Designing a nanobody against a Ruminococcus DUF7674 protein

The target was a DUF7674 domain-containing protein from Ruminococcus: MIAYAELGAETITDRFPELREQTEAETVDGEFLPHVVFGNVFNRLTAELLMRDGYLSDETLHRIFDMYEEFAAEGDEEVQNLVQVTLLEPLWDDKTIYDRAEKLLGEHTRELWNCIGSYLREPS

The starting binder was a nanobody: QVQLVESGGGLVQAGGSLRLSCAASGRTLRIFAMGWFRQAPGKERESVAAITLSSGRTHYADSVKGRFTISRDNSKNTVYLQMNSLKPEDTAVYYCAAAPNIDLLIIGGGDYWGQGTQVTVSS

Predicted complex (target, then binder):
Amino acid sequence: MIAYAELGAETITDRFPELREQTEAETVDGEFLPHVVFGNVFNRLTAELLMRDGYLSDETLHRIFDMYEEFAAEGDEEVQNLVQVTLLEPLWDDKTIYDRAEKLLGEHTRELWNCIGSYLREPS
Amino acid sequence: QVQLVESGGGLVQAGGSLRLSCAASGRTLRIFAMGWFRQAPGKERESVAAITLSSGRTHYADSVKGRFTISRDNSKNTVYLQMNSLKPEDTAVYYCAAAPNIDLLIIGGGDYWGQGTQVTVSS
Repeated sequence: MIAYAELGAETITDRFPELREQTEAETVDGEFLPHVVFGNVFNRLTAELLMRDGYLSDETLHRIFDMYEEFAAEGDEEVQNLVQVTLLEPLWDDKTIYDRAEKLLGEHTRELWNCIGSYLREPS
Repeated sequence: QVQLVESGGGLVQAGGSLRLSCAASGRTLRIFAMGWFRQAPGKERESVAAITLSSGRTHYADSVKGRFTISRDNSKNTVYLQMNSLKPEDTAVYYCAAAPNIDLLIIGGGDYWGQGTQVTVSS
């Protein structure tokens, strides 16, 4: 079980040491706010990688989606909320990104993805 | 598509207590956190308290810690703000807000807002 209360900068930097600078820059003195930090660190990067030719073989992109799947599968309800509304929802903003991201979902991230469809429309 | 209705405001003497309520209705599936903000005349709106609807985890502004308590009743889609030991500086319009995550409320945001309820604390 991954507890939301235990998420911190090391959650990112242990998995992605190459993102340490970005992670520290998004961590505001005083309090780690997971939706802010995870969103700011990963959302632009994920969208950029999804737009590249050959995205299906990009190792960083797969590691990102593997982390999203781990959180969706093993996280508490608040961690699952983080994945759904902060990490997956922005992928619904653009048709190309949406179509490509959908191919990278695992079983648990697909469940959360489908929940988004109950309140957002697919991009056109 | 989500309506938030506050109640419970009023006039109270310093040292007194009030309990605010906020009921949510409509399409609430994306609402994961609710909270209270306040705005005094001539001042910016500020976050007061927030709570996650699933786990009941809370966050408070430093100025109200120990005096205010946020709570929830998921069976009624309602959150409450118990305000004790009220001070004249607590005088403000109090707004209920709802969001897909608690961090949005902590940094001063929110997707849905109530119309506000006046709280006036006299000396």

The site was mostly helical. The binder's CDR1 lay against target Asn81, Glu89 and Tyr119, CDR2 faced the acidic pair Glu77 and Glu78, and CDR3 reached Tyr4 and the stretch from Leu33 to Val36. Numbering is sequential along each chain and follows no antibody scheme. Every structure and outcome here was computed, not measured at the bench.

The first step, F32G/S54I/D103S, sharply weakened predicted affinity. Binder Phe32 had rested on target Asn81, while binder Asp103 had hydrogen-bonded to target Tyr4 and the His35 backbone. Trimming both may have removed support, but the variant could not be placed reliably and no one swap could be blamed.

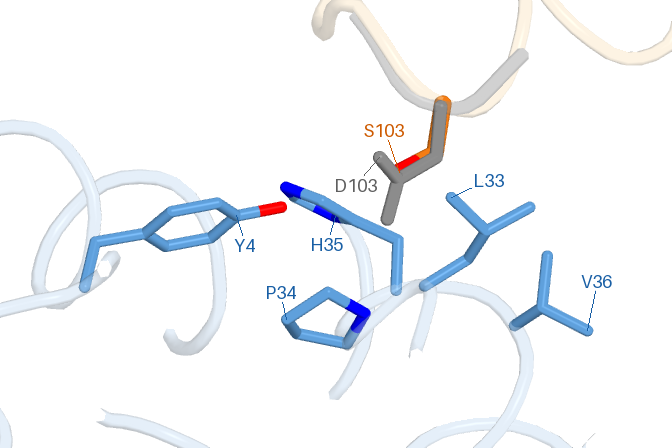
D103S is overlaid on the earlier pose near target Tyr4 and Leu33 to Val36, with the old side chain gray, the new one orange and the target blue. Dashes in these pictures mark polar contacts in a single prediction; some don't hold up in repeat predictions, and the text doesn't count them.

Against the target, the F32I form was predicted to perform worse than the running best, still the starting design. Its pose was uncertain, but a branched aliphatic side chain probably made a poor substitute for a flat ring against target Asn81.

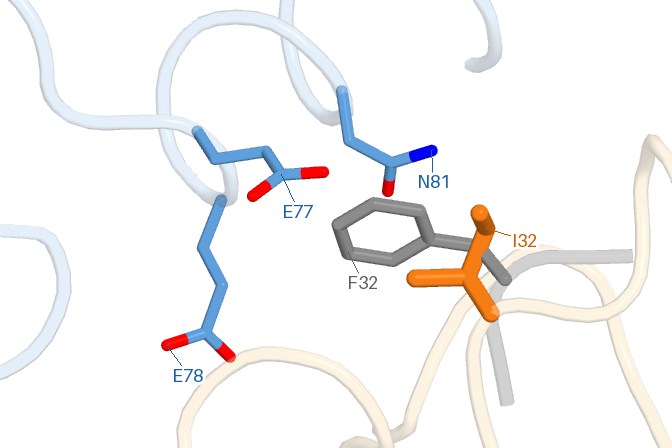
F32I is shown beside target Glu77, Glu78 and Asn81.

For T52G, the prediction was weaker binding. Binder Thr52 had leaned on target Glu78. No dependable pose emerged, though glycine would remove that packing and might also loosen CDR2.

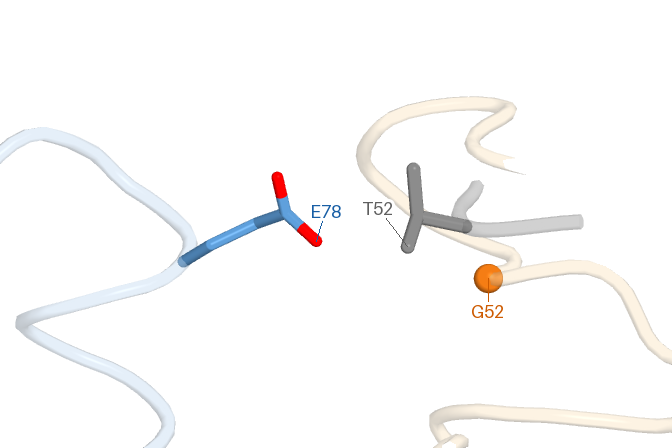
T52G is shown beside target Glu78.

The L29A/F32I variant was expected to bind worse. Binder Leu29 had only grazed target Ser118, and the new pose was unresolved. Since F32I had already lost ground alone, this said little about the alanine.

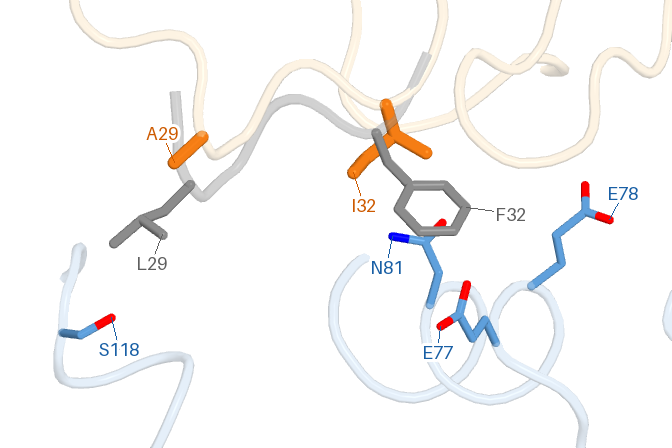
L29A/F32I is shown with target Glu77, Glu78, Asn81 and Ser118.

T52I/N101H improved predicted affinity and became the running best. Binder Ile52 kept the packing on target Glu78, while His101 retained target His35 and also reached Val85, plausibly because its ring spanned more surface than the amide. Binder Arg57 came away from target Tyr4. This step alone could not divide the credit between the swaps.

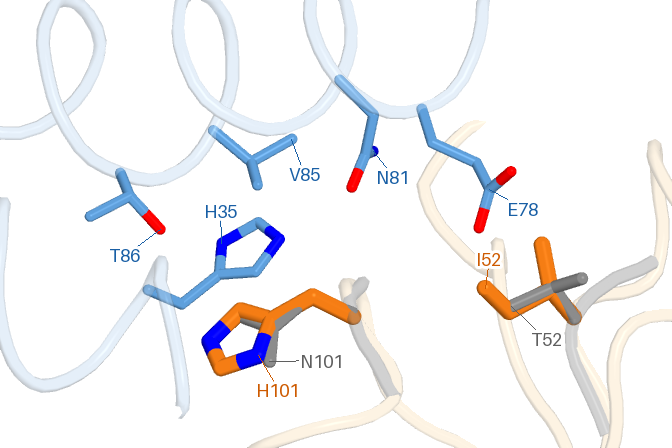
T52I/N101H is shown with target His35, Glu78 and Val85.

The F32H/S54E/P100Y form fared worse than the running best in the prediction. The pose shifted: binder His32 met target Val85, Glu89 and Tyr119, and Arg30 gained a salt bridge to target Asp93. However, binder Tyr100 lacked the proline's backbone hydrogen bond to target Asn81 and scarcely reached Val85, and binder Ile52 left target Glu78. The new contacts apparently did not repay those losses.

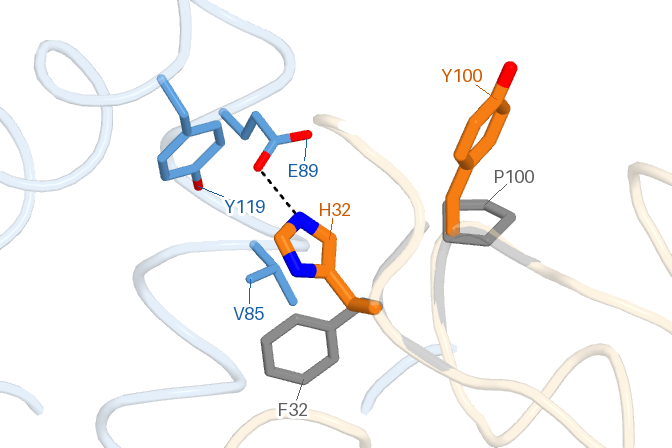
F32H and P100Y are shown near target Val85, Glu89 and Tyr119, with the old binder overlaid on the new pose.

With L29A/I102L/D103E, modelled binding was better, and all three swaps were carried forward. Binder Glu103 kept the aspartate's contacts and added a hydrogen bond to the backbone of target Val36. Its extra methylene plausibly brought the carboxylate closer to the backbone amides at the start of that helix. Binder Ala29 and Leu102 made little or no contact, so Glu103 was the likeliest contributor, though it was never isolated. Elsewhere, binder Ser54 gained a hydrogen bond to target Glu77, while contacts from binder His59 and Ile106 lapsed.

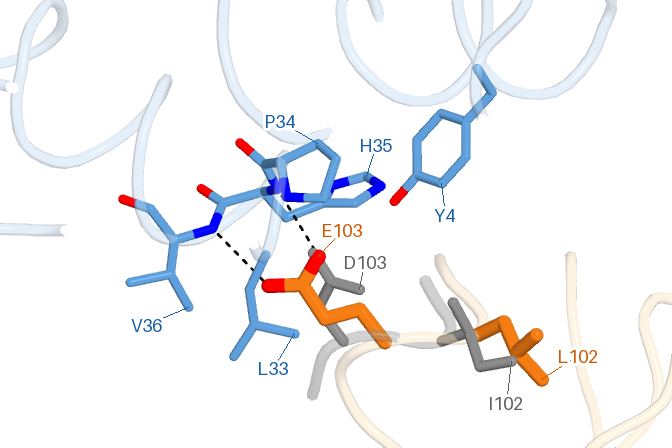
I102L and D103E are shown with target Tyr4 and Leu33 to Val36.

The R57Y/P100V variant was predicted to bind far worse. Neutral tyrosine could not replace the salt bridge from binder Arg57 to target Glu78. Binder Val100 kept the backbone bond to target Asn81, but neither it nor His101 now packed against target Val85, and binder Glu103 lost its bond to target Val36. The damage could have come from either loop.

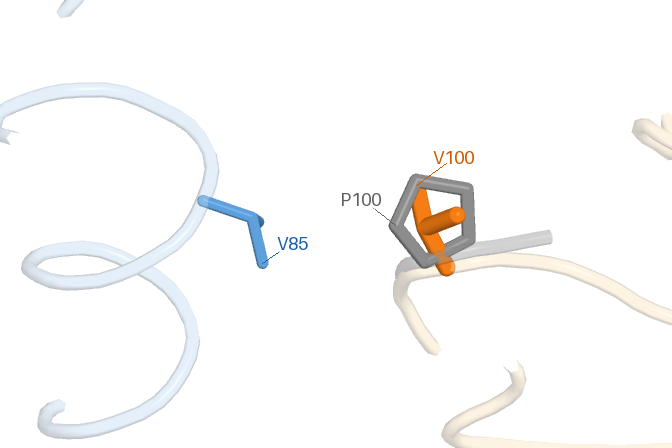
P100V is shown beside target Val85.

R30N/I52H/S55Y greatly reduced computed affinity. Binder Arg30 had paired with target Glu89 and lain against Tyr119, a job for which asparagine lacks both charge and length. The new rings in CDR2 may also have crowded the target's acidic pair, but without a trustworthy pose this remained conjecture.

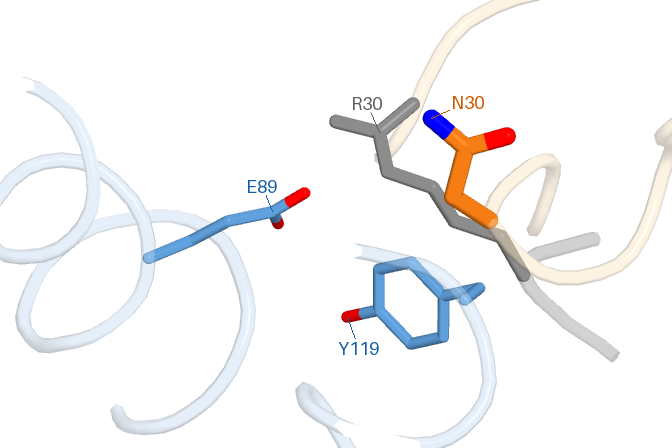
R30N is shown with target Glu89 and Tyr119.

Against the target, the F32N/R57T form was predicted to do far worse than the running best. Binder Phe32 had by now spread across target Glu77, Glu78 and Asn81. The variant had no settled placement, probably because it gave up both that ring and the arginine that paired with Glu78.

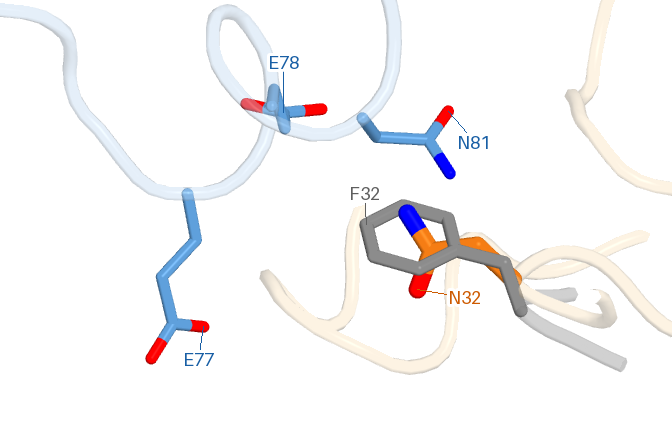
F32N is shown with target Glu77, Glu78 and Asn81.

For F32W/I107L, the modelled result was weaker binding. Binder Trp32 still covered target Glu77 and Asn81 but no longer Glu78. Binder Leu107 settled onto target Leu33, and Glu103 onto target Pro34. The bigger ring may have fitted less well, and the added CDR3 packing brought no net benefit.

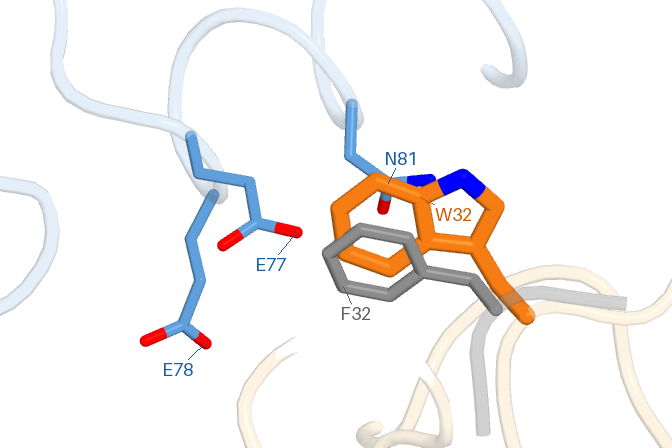
F32W is shown against target Glu77, Glu78 and Asn81.

The S54D/S55E variant was expected to bind far worse. Binder Ser54 had hydrogen-bonded to target Glu77. Now Asp54 put a negative charge beside that glutamate, and binder Glu55 sat near both it and target Glu78. Repulsion between carboxylates was the natural reading.

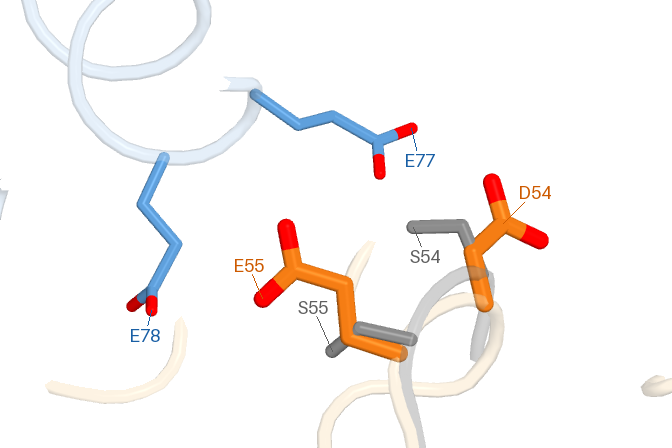
S54D/S55E is shown facing target Glu77 and Glu78.

F32L/S54A/S55N cut predicted affinity severely. Binder Leu32 held only target Asn81, and Ala54 had no hydroxyl to offer target Glu77. A new hydrogen bond from binder Asn55 to target Glu78 seemed too little compensation.

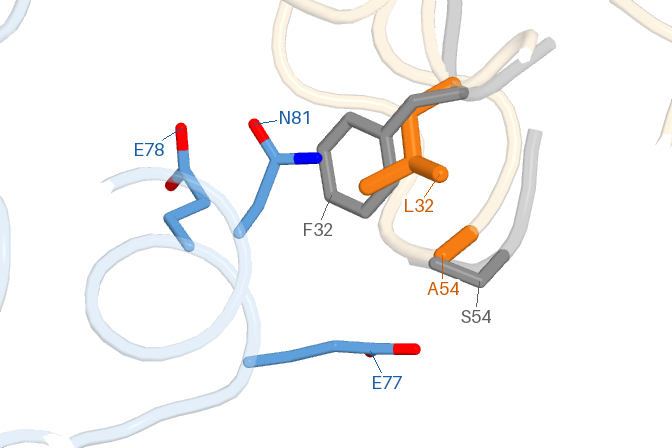
F32L and S54A are shown with target Glu77, Glu78 and Asn81.

The R27L form outperformed the running best in the prediction and replaced it. Binder Arg27 had merely brushed target Ser118 and Tyr119, and the leucine made no lasting contact. Binder Arg30 gained packing against target Glu89, while Arg57 lost its packing on target Glu78 but kept the salt bridge. These contacts did not clearly explain the gain, which may have been an indirect effect on CDR1.

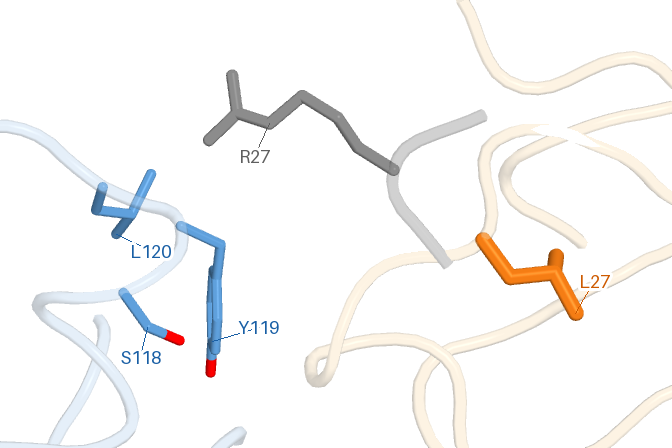
R27L is shown near target Ser118, Tyr119 and Leu120.

With S55H, computed binding was worse. The binder's serine had hardly reached target Glu77, whereas the histidine hydrogen-bonded to it and packed against Glu78. The contacts therefore did not account for the loss, although stripping water from those carboxylates could have carried a cost.

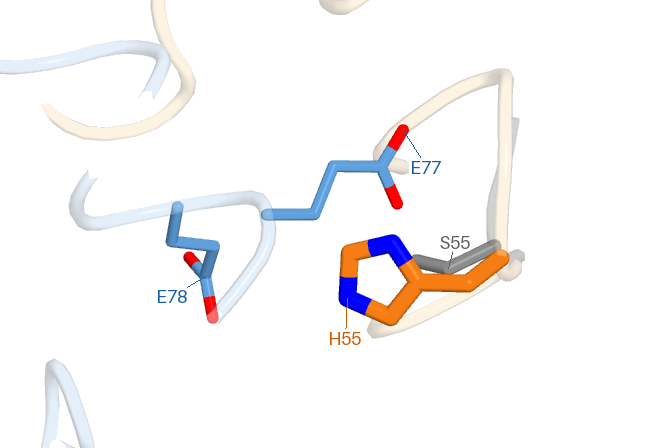
S55H is shown beside target Glu77 and Glu78.

The F32H/H101N variant was predicted to bind far worse. It altered both the binder ring lying over target Glu77, Glu78 and Asn81 and the one bridging His35 and Val85. Both patches may have weakened, but the pose was too uncertain to tell.

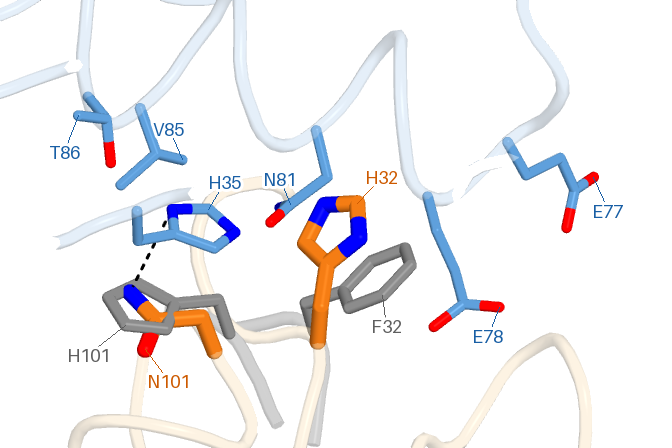
F32H/H101N is shown with target His35, Glu77, Glu78, Asn81 and Val85.

H101N alone weakened predicted affinity. Restored to the binder, asparagine touched target His35 but lost Val85. This isolated the histidine's contribution and suggested that its reach to Val85 mattered. The milder drop also implied that F32H had added to the previous step's loss.

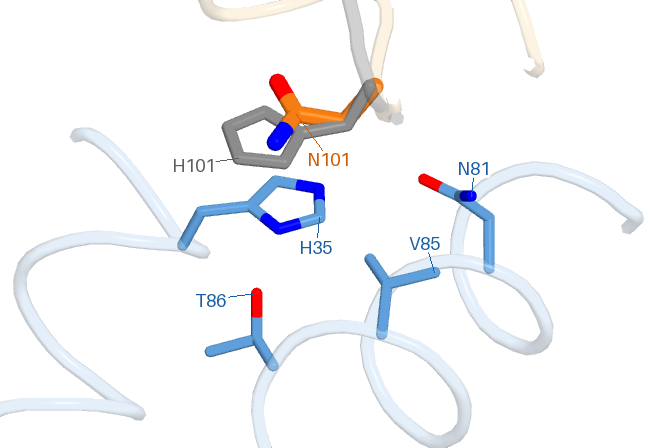
H101N is shown with target His35, Asn81, Val85 and Thr86.

Against the target, the R30S/S54D form was modelled as far worse than the running best. Binder Ser30 still met target Tyr119 but could not form the salt bridge to Glu89, and binder Asp54 lost the hydrogen bond to target Glu77. Binder Ile52 and Ser55 picked up contacts with that glutamate, apparently without making up the difference.

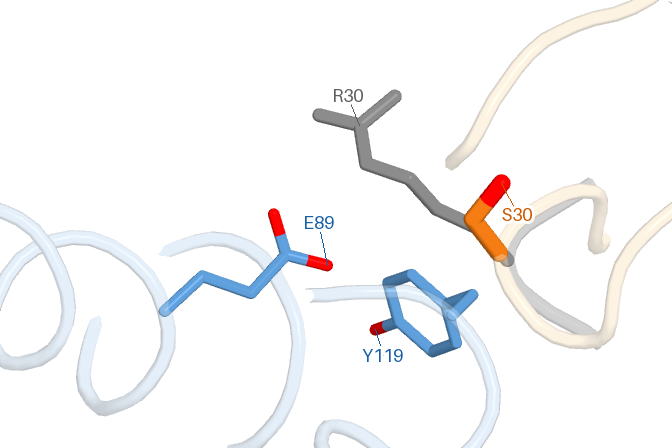
R30S is shown with target Glu89 and Tyr119.

The best design overall carried R27L/L29A/T52I/N101H/I102L/D103E, had a confidently modelled interface, and was predicted to bind far better than the start: QVQLVESGGGLVQAGGSLRLSCAASGLTARIFAMGWFRQAPGKERESVAAIILSSGRTHYADSVKGRFTISRDNSKNTVYLQMNSLKPEDTAVYYCAAAPHLELLIIGGGDYWGQGTQVTVSS

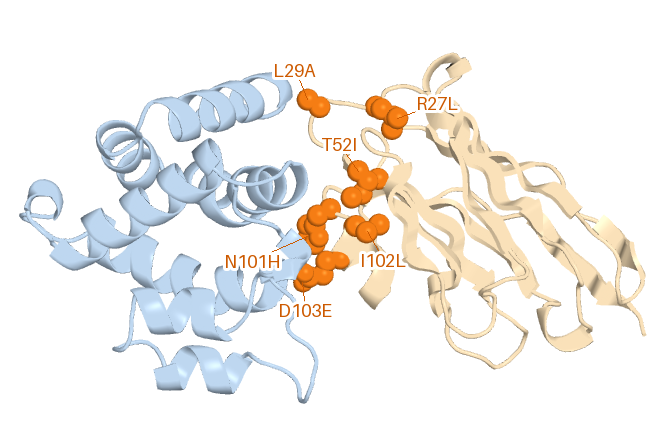
The final complex is shown with the target pale blue, the binder pale orange and the side chains changed from the start as orange spheres.

Taken together, the predictions favored a binder with phenylalanine at 32, lying across target Glu77, Glu78 and Asn81; every variant that replaced it did worse. They favored arginines at 30 and 57 to pair with target Glu89 and Glu78, though neither was swapped alone. CDR2 did best with a packing side chain such as isoleucine at 52 and small, neutral serines at 54 and 55. In CDR3, the preferred set was Pro100 against target Asn81 and Val85, His101 spanning target His35 and Val85, and Glu103 reaching target Tyr4 and the backbone of His35 and Val36. At the edge of the site, leucine was preferred to arginine at binder position 27. The predictions argued against placing acids opposite the target's acidic pair, stripping position 52 to glycine, enlarging position 55, or giving up either salt bridge.